The nanobody covered a face of a DUF4362 domain-containing protein from Bacillaceae made mostly of β-strands, where aromatic and aliphatic side chains lay among charged residues from the strands and adjoining loops. All structures and binding effects described here came from a prediction model, with no laboratory test behind them.

Target sequence: MKRKLMMGMNGFILCLGLAACNGTHKSNSAQTLPEYKPAVDDVIDTHGEVKNKSKFLTFLDHVKKGEPDQVRVVHYTTEGDPILHDLHYNGKEIYSTVDTRRDNFGDKKIYATICKTIVVTESNYVLTSCKDSTHDTSILTK

Starting nanobody: EVQLVESGGGLVQAGGSLRLSCVASGIISDNFFMAWYRQPPGNERDWVATILKDHISYADSVKGRFTVSRDNAKNTLYLQMNSLEPEDTATYYCWDFVNRIWGQGTLVTVSS

This is the structural model for those sequences.
């Protein structure tokens, strides 16, 4: 019973060898804008394939009836970047924003306008009678 | 993170005036796309006015009595309320369309 104290010190050195691996982990993050996670009510447009289209059609019906409503249409680029198109109807005017800040290959601008109505064409739903007519905005393909 | 803080609410007699402020603590859009809403006691939130750049729209119930303005240097939206009526009693909120955030509101009470 003469060697109880010498075996505990050797295990201590092996634990120190693992600490160096933990201190060098770095993530290369350049973005201050949080990654977008779609909400349950979002209309999702993946290159013309539309999910939750009924929410958009409900918005159109509310505009036709003069009832306030809002909808977000998320357009994914081919690179998988989200472009956020918000429509807000207050009972009088349609407010539109197109937020391109998460499009890594785009202008990273926010386009905003006020429009009177949405027109259903042969192929598209289109915002019309907009204050800034330099932007003719298609919302969705039919 | 953007936060909106409304101030300037209080108790005022009918026919009086108040000026509300909405200060943004963060980056708002170059478009300056914001609105005033109000929620009367026991009712839903109603649209009051919208500003986009230089364009301003008003609800019919406030047109001619309320004026929206802004100060870009202070990141502040204003609502000047004149000829106040008891029906104008509400909690007033500002809204940022781009960031999709509400302020916490400021209470306006108009007594007869």
């Amino acid at each position: 019973m003469k060697r109880k104290l010498m075996m505990g010190m050797n295990g201590f050195i092996l634990c120190l060898g693992l600490a160096a691996c933990n201190g060098t982990h770095k993530s290369n993050s350049a973005q201050t804008l949080p990654e977008y996670k779609p909400a349950v009510d979002d209309v999702i447009d993946t290159h013309g394939e539309v999910k939750n289209k009924s929410k958009f059609l409900t918005f159109l019906d509310h505009v036709k009836k003069g009832e306030p409503d809002q909808v977000r249409v998320v357009h994914y680029t081919t690179e998988g970047d989200p472009i956020l198109h918000d429509l807000h109807y207050n009972g009088k005017e349609i407010y539109s924003t197109v937020d391109t800040r998460r499009d890594n290959f785009g202008d990273k601008k926010i386009y905003a306008t006020i429009c009177k109505t949405i027109v259903v064409t042969e192929s598209n739903y289109v915002l019309t009678s907009c204050k800034d007519s330099t932007h003719d905005t298609s919302i969705l393909t039919k | 993170e953007v936060q909106l803080v409304e101030s300037g609410g209080g108790l005022v007699q009918a026919g009086g005036s108040l000026r509300l402020s909405c200060v943004a603590s963060g980056i708002i859009s170059d478009n300056f796309f914001m609105a005033w809403y109000r929620q009367p006691p026991g009712n839903e939130r109603d649209w009051v006015a919208t500003i986009l750049k230089d364009h301003i729209s008003y609800a019919d119930s406030v047109k001619g009595r309320f004026t929206v303005s802004r100060d870009n240097a202070k990141n502040t939206l204003y609502l000047q309320m004149n000829s106040l009526e008891p029906e104008d009693t509400a909690t007033y909120y500002c809204w940022d369309f781009v960031n999709r955030i509400w302020g916490q509101g400021t209470l306006v009470t108009v007594s007869s």

Numbering runs sequentially along each chain, without an antibody scheme. Substitutions were always in the binder, and each candidate was built on and compared with the incumbent, the best design up to then.

Leu52Tyr, in CDR2, underperformed in silico. Leucine had rested against target Ala112, Thr113 and Ile114. Tyrosine hydrogen-bonded to the Ala112 backbone and reached Ile114 and Lys131, but the binder moved and its Asn31 lost hold of the target. The larger ring probably fitted this strand less well.

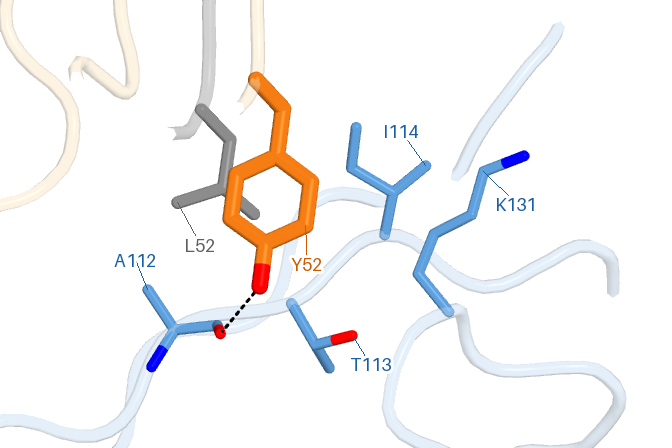
Leu52Tyr beside target Ala112, Thr113, Ile114 and Lys131, with the old side chain gray, the new one orange and target residues blue. Throughout, dashed lines are the polar contacts of just the one model drawn; a bond that most other predictions lack is treated as absent in the text.

Tyr58Val + Phe97Leu came out behind in the prediction. In CDR2, position 58 lost its backbone hydrogen bond to target Lys92. In CDR3, leucine kept phenylalanine's contact with target His88 but no longer reached Tyr95. Either loss could have been responsible.

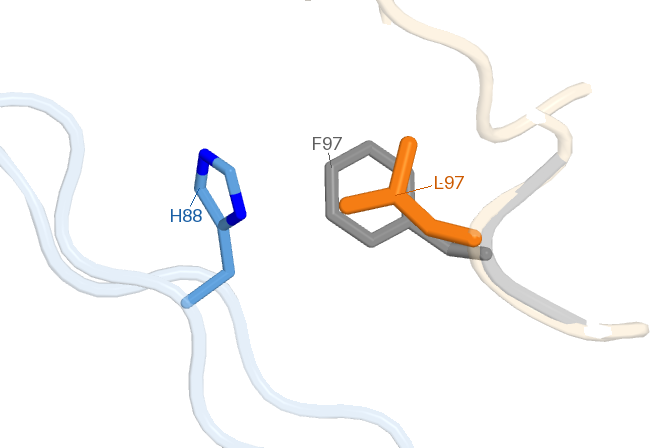
Phe97Leu near target His88, with the old binder overlaid on the new pose.

With His55Tyr, predicted affinity was higher, and this candidate became the incumbent. The CDR2 histidine had lain against target Ile114 and Lys131. Tyrosine kept both contacts while also leaning on Glu93 and hydrogen-bonding to it. Its longer reach plausibly let the hydroxyl meet the carboxylate while the ring stayed in place.

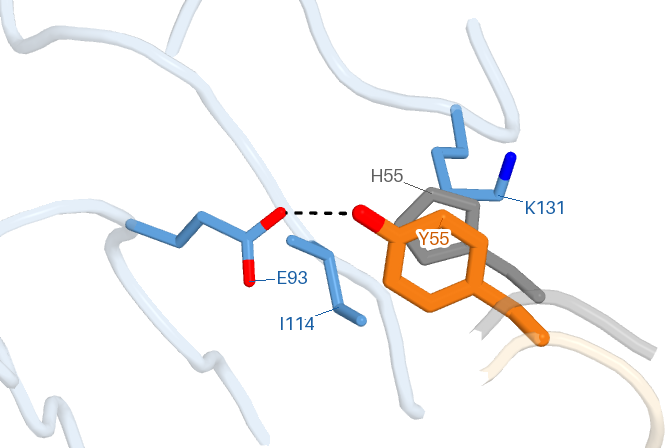
His55Tyr with target Glu93, Ile114 and Lys131.

Ser57Asp came out about level in the prediction, so the incumbent stayed. This CDR2 position traded a hydrogen bond to target Glu93 for a salt bridge to Lys92. That also put a negative charge beside Glu93, and binder Tyr58 lost its backbone bond, so gains and costs apparently cancelled.

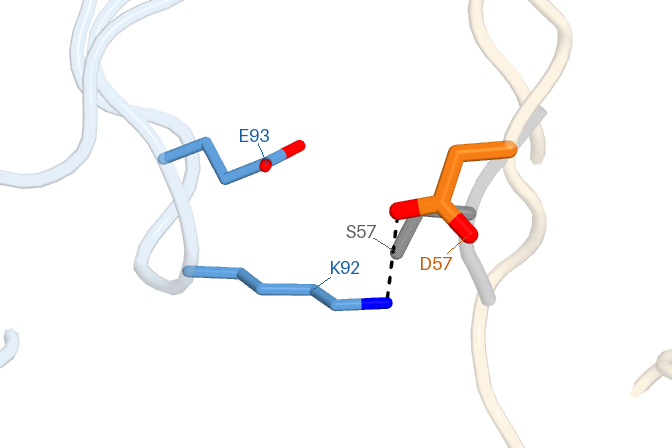
Ser57Asp with target Lys92 and Glu93.

Tyr55Phe lowered predicted affinity. The ring still met target Ile114 and Lys131, but all contact with Glu93 disappeared and the binder settled differently. Since only the hydroxyl had been removed, this supported the idea that tyrosine's advantage lay in its hydrogen bond.

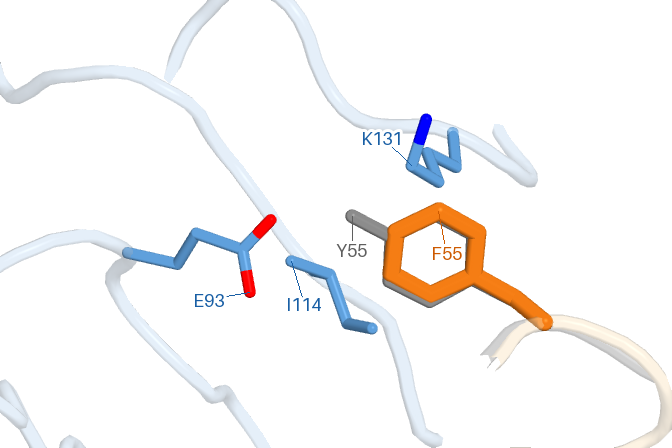
Tyr55Phe with target Glu93, Ile114 and Lys131, the old binder overlaid on the new pose.

Ile27Asp + Ser57His underperformed in silico. In CDR1, where isoleucine had made no lasting contact, aspartate only grazed target Arg101. Histidine gave up serine's bond to target Glu93 for faint contacts with Asn90, Lys92 and Tyr95. The binder also moved, and its Trp47 and Tyr58 came away from Lys92.

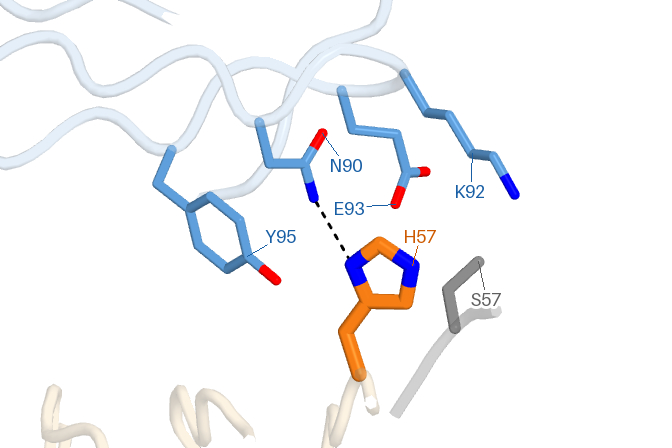
Ser57His with target Asn90, Lys92, Glu93 and Tyr95.

Predicted affinity was lower for Phe33Tyr + Tyr55Ser. The CDR1 phenylalanine had sat against target Tyr95, Thr97 and Ala112. In a repositioned binder, tyrosine kept only Ala112 of these, while touching Ile110 and bonding to its backbone. Serine at 55 lost target Glu93 and Lys131 and hardly reached Ile114. That loss alone might explain the result, leaving Tyr33 hard to judge.

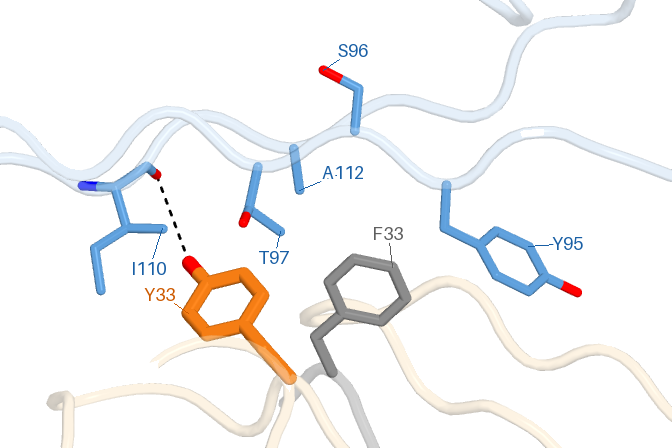
Phe33Tyr with target Tyr95, Ser96, Thr97, Ile110 and Ala112.

Ile27Val + Thr50Leu came out far behind in the prediction. Neither residue at 27 engaged the target consistently. In CDR2, leucine still touched target Tyr95 but could not replace threonine's hydrogen bond to it. That was the likelier cause, although the contacts did not fully explain so large a drop.

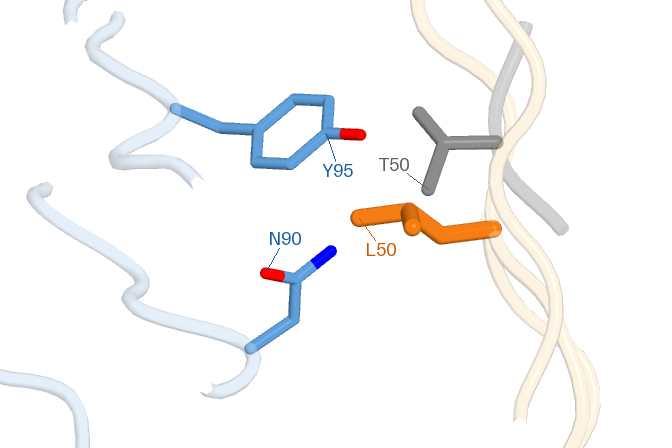
Thr50Leu with target Asn90 and Tyr95.

Tyr55His + Arg100Thr gave much lower predicted affinity. Returning to histidine again removed the link to target Glu93. In CDR3, arginine had formed a salt bridge with target Asp86 and lain along Arg72 despite their like charges, whereas the short, neutral threonine scarcely reached either. Both losses probably contributed.

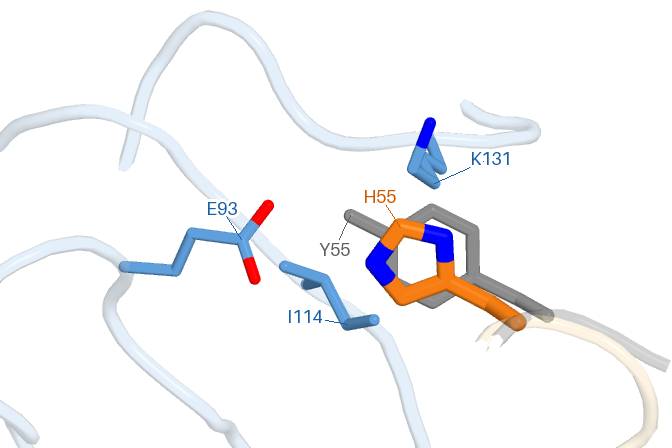
Tyr55His with target Glu93, Ile114 and Lys131.

Ser57Gly underperformed in silico. With no side chain, the position lost its bond to target Glu93. New CDR3 links to target Arg72 and Asp42 appeared, but binder Asn31 lost its contacts and Trp47 left target Lys92. Glycine's flexibility may also have loosened CDR2.

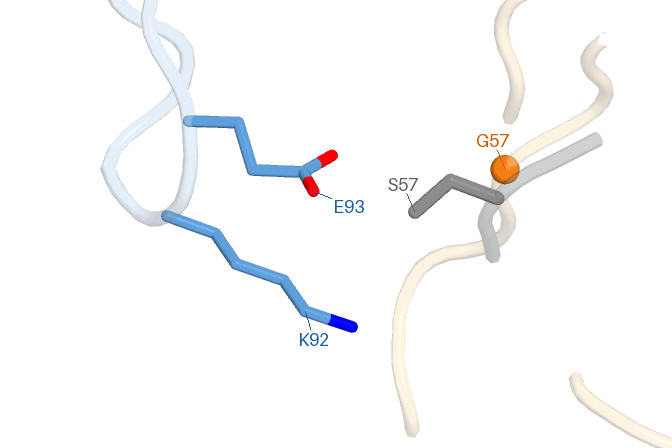
Ser57Gly with target Lys92 and Glu93.

Val98Thr + Arg100Lys, both in CDR3, came out behind in the prediction. Position 98 exchanged a hydrophobic contact with target Ile110 for a backbone bond to Arg72. Lysine stayed beside Arg72 but lost the Asp86 salt bridge, apparently keeping the repulsion without the compensation. The binder also moved, drawing its Phe33 off target Thr97 and Ala112.

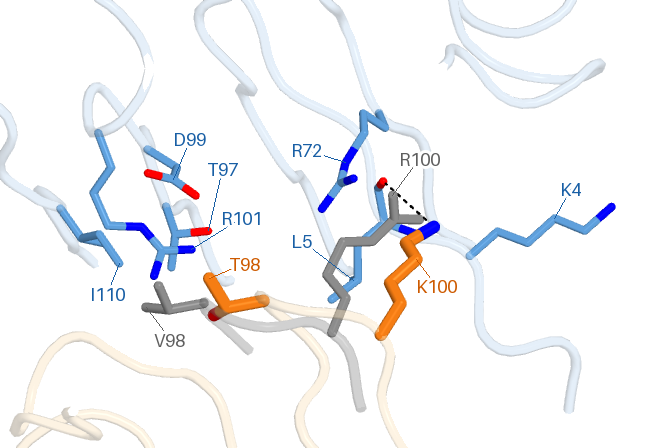
Val98Thr + Arg100Lys with nearby target residues including Arg72, Thr97, Asp99, Arg101 and Ile110.

For Leu52Ile + Val98Thr, predicted affinity was far lower. Isoleucine retained target Ala112 but lost Thr113 and Ile114, perhaps because its earlier branching suited the strand poorly. Threonine again swapped target Ile110 for a backbone bond to Arg72. The binder changed position, and salt bridges gained with target Asp42 and Asp132 did not compensate.

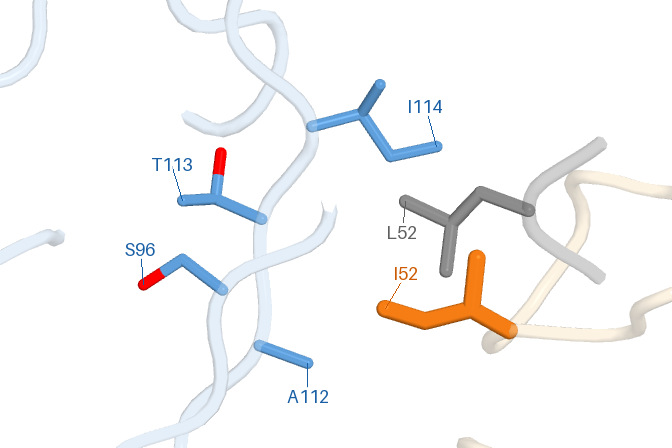
Leu52Ile with target Ser96, Ala112, Thr113 and Ile114.

Thr50Ala underperformed in silico. Alanine still touched target Tyr95, and the only contact lost was the hydrogen bond to it. As both a smaller and a larger nonpolar residue had lost that bond, threonine's hydroxyl was probably what mattered.

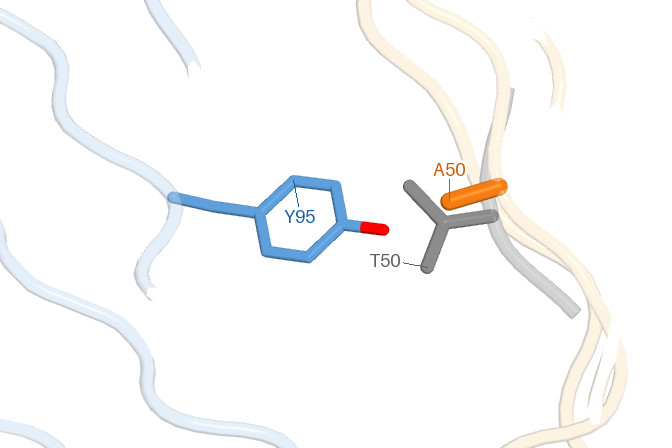
Thr50Ala with target Tyr95.

Ser29Phe + Lys53Arg outperformed the incumbent in silico and replaced it. In CDR1, serine had only brushed target Ile110, whereas phenylalanine covered both Ile110 and Ala112, and binder Asn31 gave up its contacts there. In CDR2, Lys53 had bridged to target Asp132 in the starting design but had no stable partner in the incumbent. Arginine, whose guanidinium can donate several hydrogen bonds, engaged both Asp132 and the Ala112 backbone. Neither substitution was tried alone, so the credit could not be divided.

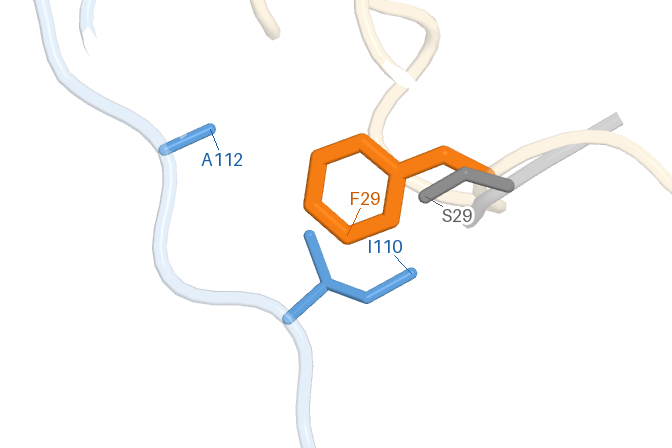
Ser29Phe with target Ile110 and Ala112.

Ile27Leu + Arg53Trp came out far behind in the prediction. Leucine picked up a contact with target Ser29, but tryptophan lost both of arginine's polar links and only skimmed target Ala112. Binder Phe29 and Phe33 also lost target Ala112 and Ile114, respectively. A bulky, neutral ring seemed a poor partner for the acidic Asp132.

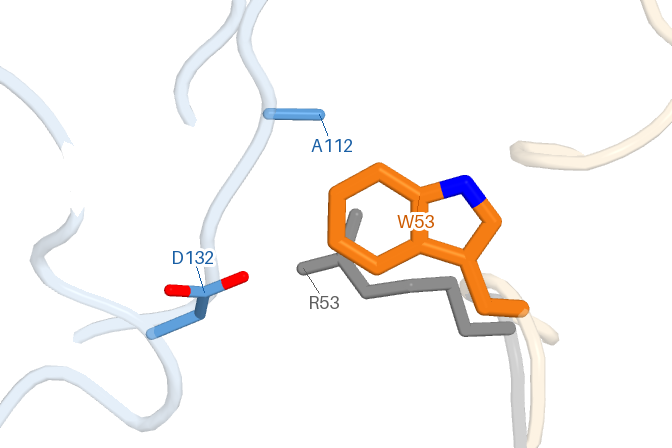
Arg53Trp with target Ala112 and Asp132.

Phe33Ile + Arg53Phe sharply lowered predicted affinity. Phe33 had spanned target Tyr95, Thr97, Ala112 and Ile114, while isoleucine reached only Tyr95. Phenylalanine at 53, like tryptophan, forfeited the salt bridge and backbone bond, and the binder moved. Either substitution could have driven the decline.

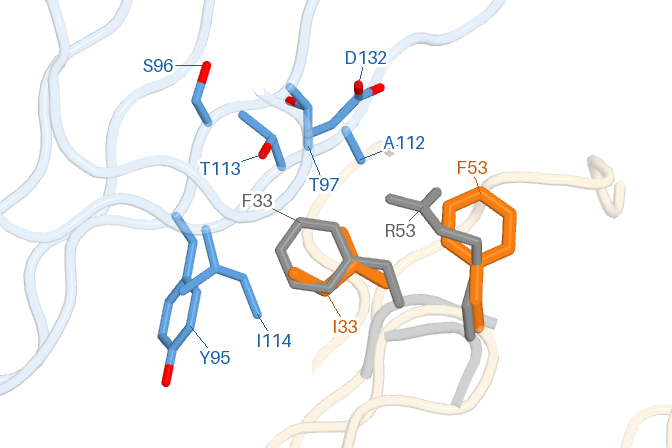
Phe33Ile + Arg53Phe with target Tyr95, Thr97, Ala112, Ile114, Asp132 and their neighbors.

The best design overall therefore carried Ser29Phe + Lys53Arg + His55Tyr. It came out far ahead of the starting nanobody in the prediction, with a confidently modelled interface.

Final nanobody: EVQLVESGGGLVQAGGSLRLSCVASGIIFDNFFMAWYRQPPGNERDWVATILRDYISYADSVKGRFTVSRDNAKNTLYLQMNSLEPEDTATYYCWDFVNRIWGQGTLVTVSS

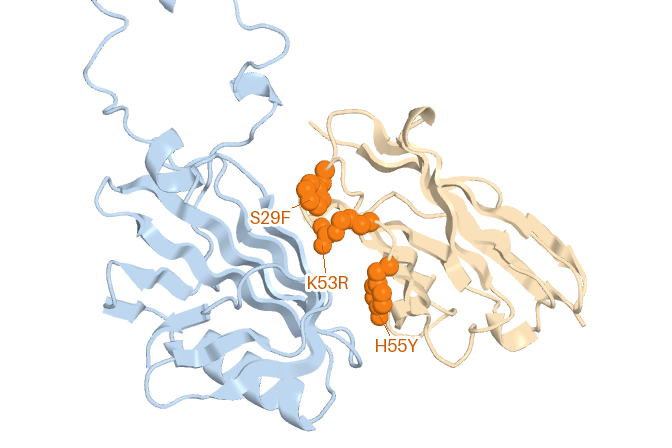
The whole final complex, with the target pale blue, the binder pale orange and side chains that differ from the start as orange spheres.

The predictions favored a binder that covered target Tyr95, Ile110, Ala112 and Ile114 with well-fitted hydrophobic side chains: phenylalanine at binder positions 29, 33 and 97, leucine at 52 and valine at 98. Around these, they favored specific polar pairings. Binder Thr50 bonded to target Tyr95, Tyr55 and Ser57 to target Glu93, Arg53 to target Asp132 and the Ala112 backbone, and Arg100 to target Asp86. The evidence was cleanest at 50, 52, 55 and 57, where single substitutions were tried, and aspartate was also tolerated at 57.

The predictions argued against removing the hydroxyl at 50 or 55, or putting tyrosine at 52 or glycine at 57. Paired substitutions also cautioned against isoleucine at 52, aromatic rings at 53 and shorter side chains at 100. Contacts gained when the whole binder slid to a new position did not make up for those it left behind.